# Design review: a minibinder for a MarR-type helix-turn-helix protein

Target, an HTH marR-type domain-containing protein from unclassified Lachnospiraceae (possibly one domain of it): MTPYLSQKQNQLNRLNKALSEFYHDICVQIGSSDSVFDIFYAIIALGDGCCQKDICDYAFTSKQTIHSAIHRLEKEGFLYLKSAKGREMQIFLTPKGISFSEEKIVPVIDMENQVCSGMNANELDTLLLLTEQYLCQLRAQAANLPFYIQDEKKT

Starting design, a 66-residue minibinder: MSDRPSFAELARRAVRRVGDPARFSLGDGQAEFRANGYTDEELKRNYREVFRELRVAVEAAEEAQQ

All structures and binding outcomes described here were computed, and none was measured.

The starting design met the target in two areas. A binder loop and the start of helix 2 lay against the target's Asp48 and its strand residues Tyr80 and Leu93. The binder's helix 3 ran along a target surface extending from Pro95 to Asn113, and also reached the target's Ile44. Each variant was built on, and compared with, the best design so far, called the baseline.

## 1. Ser25Thr

The binder's loop residue Ser25 hydrogen-bonded to the target's Asp48 and touched Tyr80. Replacing it with threonine had a positive predicted effect, and the substitution was carried forward. Thr25 gave up the hydrogen bond but contacted both Tyr80 and Phe92, probably because its extra methyl group suited these aromatic target residues.

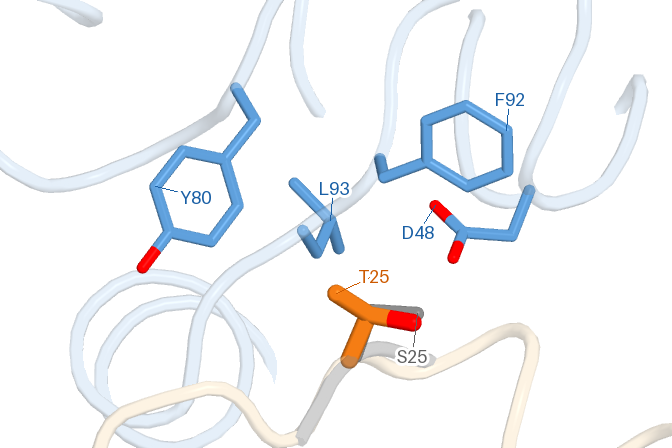
Ser25Thr, with the old side chain in gray, the new one in orange and the target's Asp48, Tyr80, Phe92 and Leu93 in blue. These views use one predicted model apiece and draw its polar contacts as dashes; the text counts only contacts that most of the models share.

## 2. Tyr47Lys, Phe51Tyr and Arg52Ile

In helix 3, Tyr47 touched the target's Ile44 and Val106, Phe51 sat among Ile44, Ile98, Ser101, Glu102 and Val106, and Arg52 touched Glu102. The predicted effect was strongly negative, and the baseline stayed. The binder could not be placed reliably. A new charge and hydroxyl may have suited this partly hydrophobic surface poorly, but no substitution was isolated.

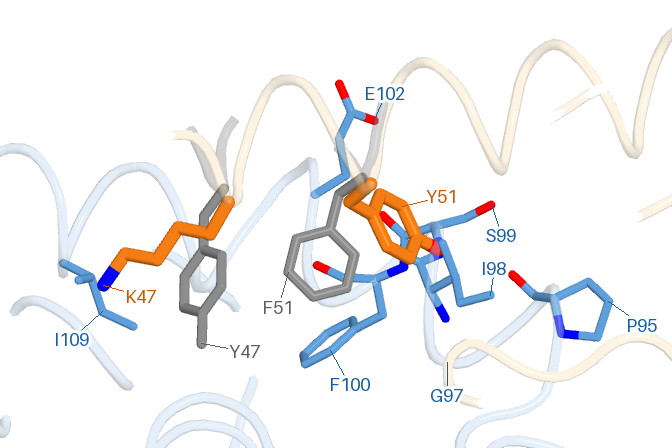
Phe51Tyr and Tyr47Lys, overlaid on the earlier pose, with target residues including Ile98, Glu102 and Ile109.

## 3. Leu26Asn

Leu26, at the start of helix 2, touched the target's Asp48, Leu93 and Ile98, and its backbone hydrogen-bonded to the first two. Asparagine gave a positive predicted effect and joined the baseline. It kept the backbone pairing with Leu93 and added a side-chain hydrogen bond to that residue's backbone, suggesting that this strand edge favored a polar group. The backbone bonds from binder positions 26 and 27 to Asp48 disappeared, while the binder's Arg34 formed a salt bridge with it.

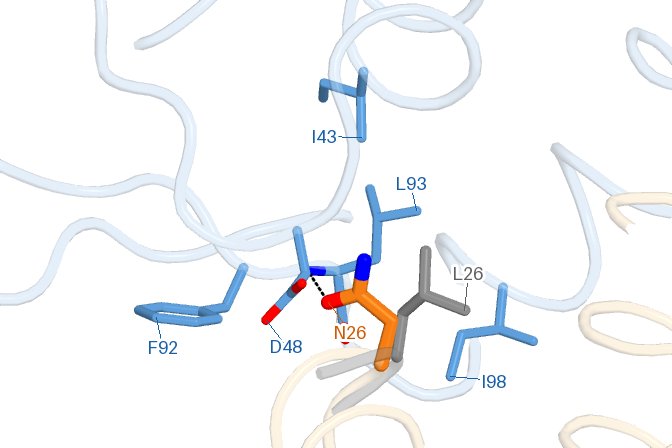
Leu26Asn with the target's Asp48, Phe92, Leu93 and Ile98.

## 4. Gln30Lys, Phe51Ser and Arg55His

Gln30 in helix 2 touched the target's Asp48. In helix 3, Phe51 lay against Ile44, Val106 and nearby target residues, and Arg55 formed salt bridges with Glu102 and Glu103. This combination had a large negative predicted effect and was dropped. Its binding geometry was uncertain. Serine could hardly fill the ring's space, and histidine is shorter than arginine and mostly uncharged, so either could have contributed.

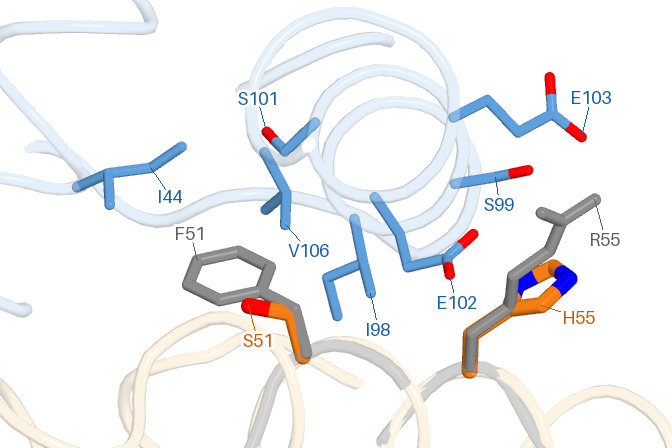
Phe51Ser and Arg55His, overlaid on the earlier pose, with the target's Ile44, Glu102, Glu103 and Val106.

## 5. Arg34Lys, Phe51Trp and Glu62Phe

Arg34 formed a salt bridge with the target's Asp48, Phe51 occupied the patch around Ile44 and Val106, and Glu62, late in helix 3, grazed Pro95. The predicted effect was sharply negative, leaving the baseline in place. No dependable arrangement emerged. Tryptophan may have been too bulky, although the other substitutions could also have been responsible.

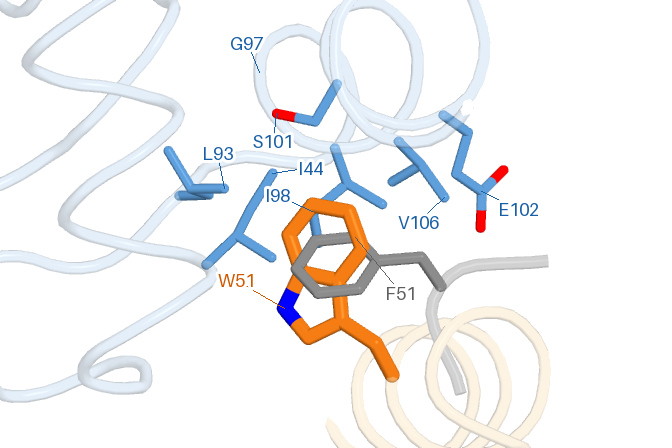
Phe51Trp with the target's Ile44, Leu93, Ile98 and Val106.

## 6. Ala22Ser, Gly27Ser and Tyr47Ile

The loop residue Ala22 grazed the target's Pro95, and Gly27 in helix 2 lightly touched Asp48 and Phe92. Tyr47 contacted the target's Ile44, Val106, Ile109 and Asp110, hydrogen-bonding to Asp110 and Asn113. Together the substitutions had a positive predicted effect, and all were kept.

Ser22 remained peripheral. Ser27 rested against Asp48 and Phe92 and made a backbone hydrogen bond to Asp48. The binder's Asn26 now bonded to Asp48 through both backbone and side chain, giving up its side-chain bond to Leu93. Ile47 lost the tyrosine's hydrogen bonds and Ile44 contact but stayed against Val106, Ile109 and Asp110. Closer engagement of Asp48 and a good hydrophobic fit at 47 were both plausible, and the credit could not be divided.

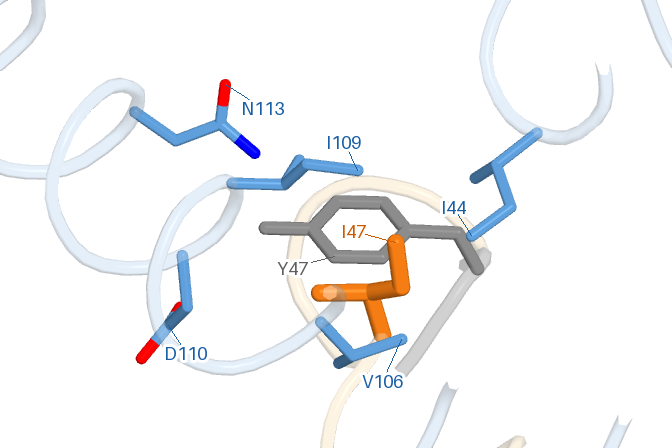
Tyr47Ile with the target's Ile44, Val106, Ile109, Asp110 and Asn113.

## 7. Ser27Asn

Ser27 lay against the target's Asp48 and Phe92, with its backbone bonded to Asp48. With asparagine the predicted effect was negative, so serine stayed. The contacts were unchanged and did not explain the result, though the larger side chain may have fitted less comfortably.

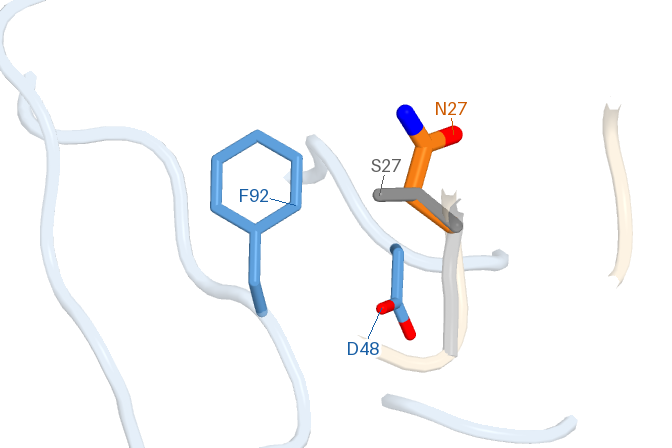
Ser27Asn with the target's Asp48 and Phe92.

## 8. Ser27Phe, Arg48Tyr and Arg55Phe

Ser27 adjoined the target's Asp48 and Phe92. In helix 3, the binder's Arg48 touched Val106 and Asp110, while Arg55 touched Ser99 and formed a salt bridge with Glu102. The aromatic replacements had a strongly negative predicted effect and were discarded. The complex could not be modelled with confidence. Crowding at 27 and the loss of positive charge beside acidic target residues were both possible causes.

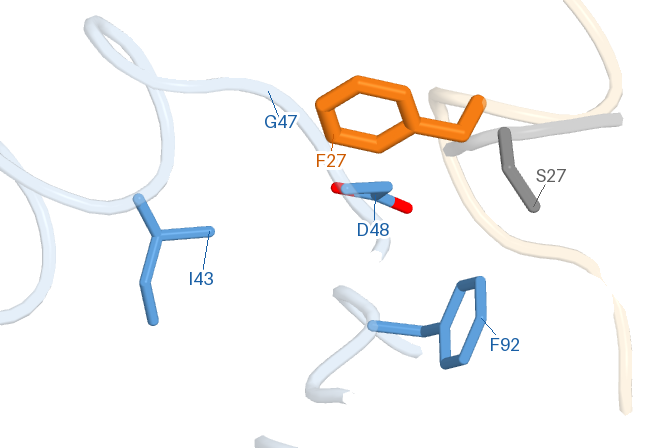
Ser27Phe, overlaid on the earlier pose, with the target's Ile43, Gly47, Asp48 and Phe92.

## 9. Thr25Ser

Thr25 rested on the target's Phe92. Returning to serine had a negative predicted effect, and threonine was retained. Ser25 only brushed Phe92 and nearby target residues, and the binder's Asn26 lost its side-chain bond to Asp48. As in variant 1, the methyl group appeared to help seat the loop.

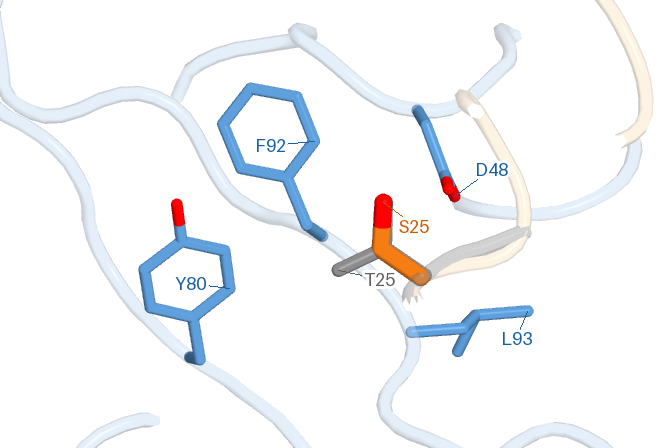
Thr25Ser with the target's Asp48, Tyr80, Phe92 and Leu93.

## 10. Phe24Tyr, Ser27Lys and Val58Met

The loop residue Phe24 touched the target's Ile98, Ser27 met Asp48 and Phe92, and Val58 in helix 3 touched Pro95. The predicted effect was negative by a wide margin, and the baseline held. All these contacts survived, and Met58 also reached Ile98, so the contacts offered no explanation. Each replacement was larger, which may have strained the fit.

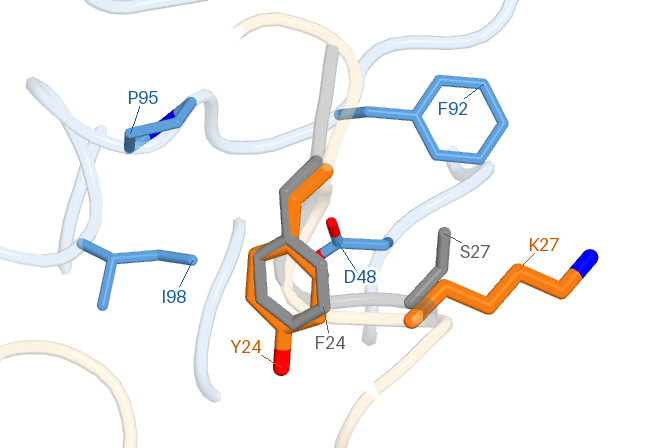
Phe24Tyr and Ser27Lys with the target's Asp48, Phe92, Pro95 and Ile98.

## 11. Thr25Ile

Thr25, the loop's contact with the target's Phe92, became isoleucine. The predicted effect was negative, and the substitution was not kept. Ile25 reached Leu93 as well as Phe92, but its neighbors shifted. The binder's Asn26 lost its side-chain bond to Asp48, while Ser27 gained one and left Phe92. Threonine seemed to offer enough bulk without disturbing the adjacent residues.

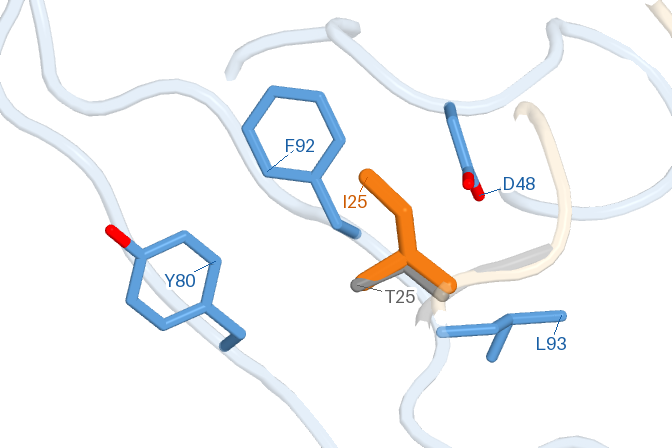
Thr25Ile with the target's Asp48, Tyr80, Phe92 and Leu93.

## 12. Ile47Glu, Phe51Met and Leu54Lys

Along helix 3, Ile47 touched the target's Val106, Ile109 and Asp110, Phe51 touched Ile44, Ser101, Glu102 and Val106, and Leu54 grazed Ile98. A large negative predicted effect left the baseline unchanged. Glu47 retained only Val106 and Met51 only Glu102, while Lys54 still grazed Ile98. The reduced hydrophobic contact was a likely cause, perhaps compounded by repulsion between Glu47 and the target's Asp110.

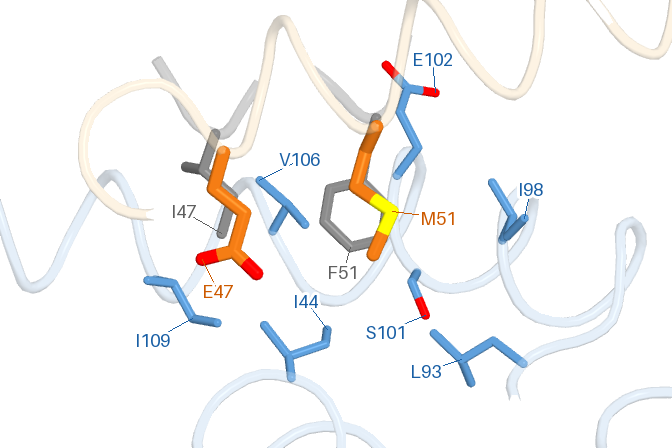
Phe51Met and Ile47Glu with the target's Ile44, Glu102, Val106 and Ile109.

## 13. Asn26Leu, Ile47Pro and Phe51Arg

Asn26 hydrogen-bonded to the target's Asp48 and Leu93, while Ile47 and Phe51 covered the surface around Val106. The variant was set aside after a strongly negative predicted effect. Its position on the target was unresolved. Leucine reversed an earlier gain, proline could have distorted helix 3, and arginine put charge beside hydrophobic residues.

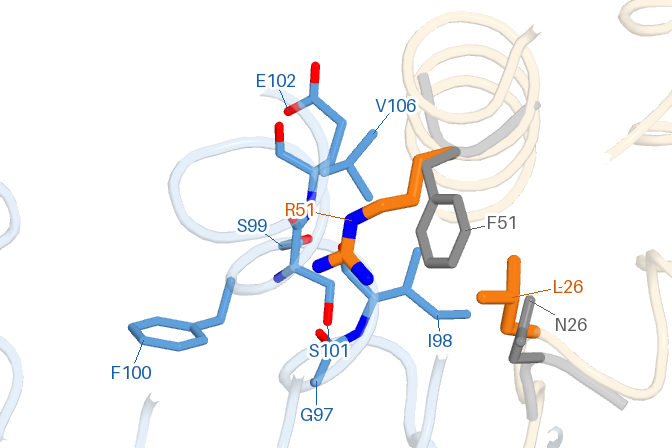
Phe51Arg and Asn26Leu, overlaid on the earlier pose, with target residues including Ile98, Ser101, Glu102 and Val106.

## 14. Phe51Arg

Phe51, which touched the target's Ile44, Ser101, Glu102 and Val106, was here replaced alone. The predicted effect was severely negative, so phenylalanine stayed. No reliable binding arrangement was found, despite the acidic Glu102 nearby. The patch apparently needed a well-fitting nonpolar ring, consistent with the combined variants containing tyrosine, serine, tryptophan or methionine here.

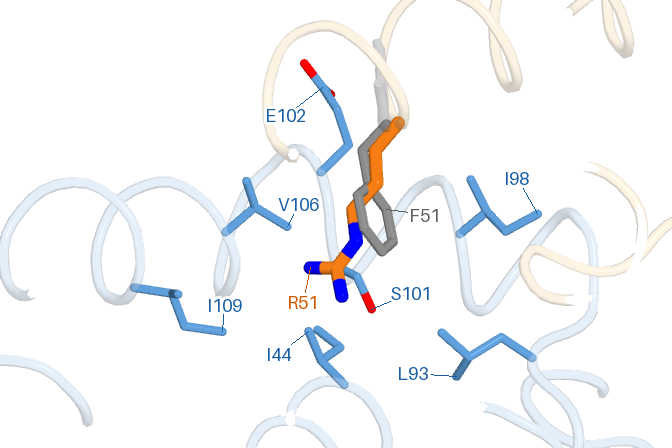
Phe51Arg, overlaid on the earlier pose, with the target's Ile44, Ser101, Glu102 and Val106.

## 15. Asn26Lys

Asn26 touched the target's Asp48, Leu93 and Ile98, with backbone bonds to the first two and a side-chain bond to Asp48. Lysine's predicted effect was essentially neutral, and the baseline kept asparagine. Only the side-chain bond was lost. That bond therefore seemed dispensable, at least with a positive residue near Asp48 and the backbone bonds intact.

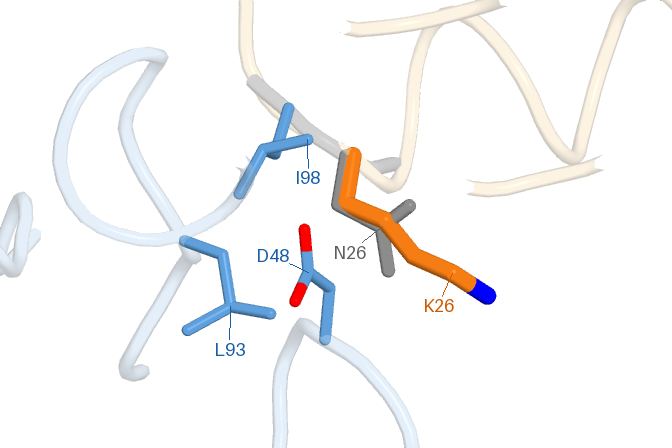
Asn26Lys with the target's Asp48, Leu93 and Ile98.

## 16. Val58Gln

Val58 in helix 3 lay against the target's Pro95. Glutamine produced a large negative predicted effect and was not adopted. It still touched Pro95, so no lost contact explained the drop. A compact, nonpolar side chain may have matched the proline ring better than a long, polar one.

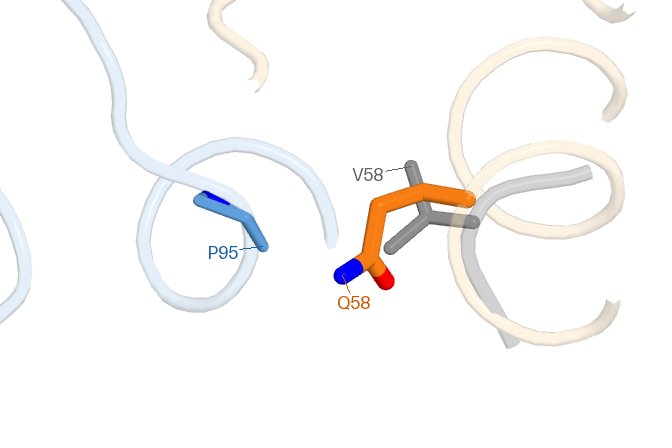
Val58Gln with the target's Pro95.

## 17. Phe24Leu, Ile47Glu and Arg52Val

Phe24 touched the target's Ile98, Ile47 met Val106, Ile109 and Asp110, and Arg52 brushed Glu102. Taken together, the substitutions had a strongly negative predicted effect, and none was retained. The model gave no trustworthy placement. As in variant 12, glutamate may have clashed with a hydrophobic and acidic surface, but its role was not isolated.

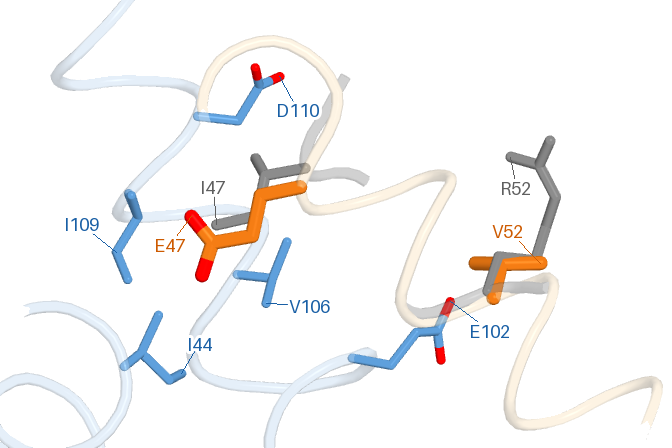
Ile47Glu and Arg52Val, overlaid on the earlier pose, with the target's Glu102, Val106, Ile109 and Asp110.

## 18. Phe24Leu, Ser27Asp and Leu54Val

Phe24 contacted the target's Ile98, Leu54 grazed the same residue, and Ser27 lay against Asp48 and Phe92. The predicted effect was large and negative, and the baseline stood. The interface could not be defined with confidence. Asp27 may have repelled the target's Asp48, and the smaller residues at 24 and 54 may have covered Ile98 less well.

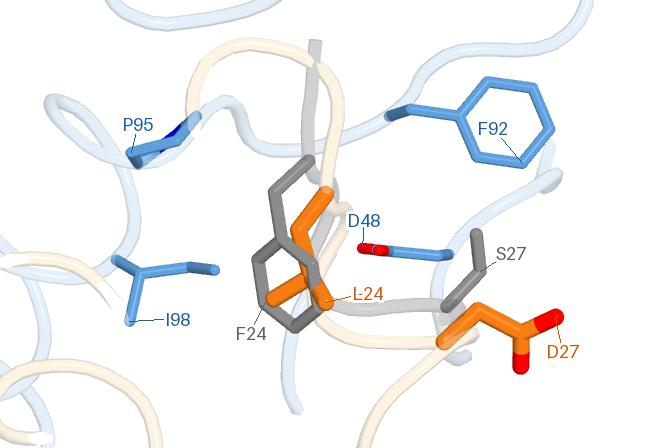
Phe24Leu and Ser27Asp with the target's Asp48, Phe92, Pro95 and Ile98.

## The final design

The best design came from variant 6 and carried Ala22Ser, Ser25Thr, Leu26Asn, Gly27Ser and Tyr47Ile. It was predicted to bind far better than the starting design, and its interface was modelled with confidence.

Final sequence: MSDRPSFAELARRAVRRVGDPSRFTNSDGQAEFRANGYTDEELKRNIREVFRELRVAVEAAEEAQQ

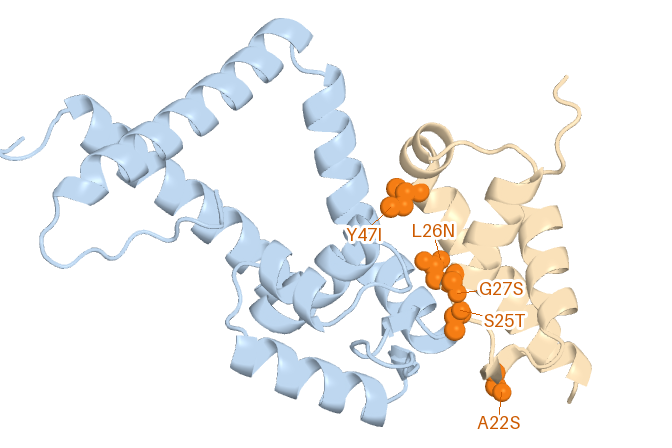
The whole final complex, with the target in pale blue, the binder in pale orange and the side chains that differ from the start as orange spheres.

## What the target wants from a binder

At the target's Asp48, Phe92 and Leu93, the predictions favored a close fit with backbone hydrogen bonds from binder positions 26 and 27. Threonine suited position 25 better than serine or isoleucine. Position 26 favored asparagine over leucine and tolerated lysine. Position 27 favored a small serine over asparagine, and every combination with a bulky or charged residue there fared poorly.

Along the target's helical surface, the predictions favored keeping the binder's Phe51 against Ile44 and Val106, and a compact, nonpolar Val58 against Pro95. Arginine at 51 and glutamine at 58 were the clearest substitutions to avoid, since each had a large negative predicted effect alone.

The remaining preferences rested on combined variants and were less certain. The predictions favored Phe24 against the target's Ile98, a hydrophobic Ile47 against Val106 and Ile109, and arginines at binder positions 48 and 55 beside Asp110 and Glu102. They disfavored charge or proline at 47 and acidic side chains facing the target's Asp48 or Asp110.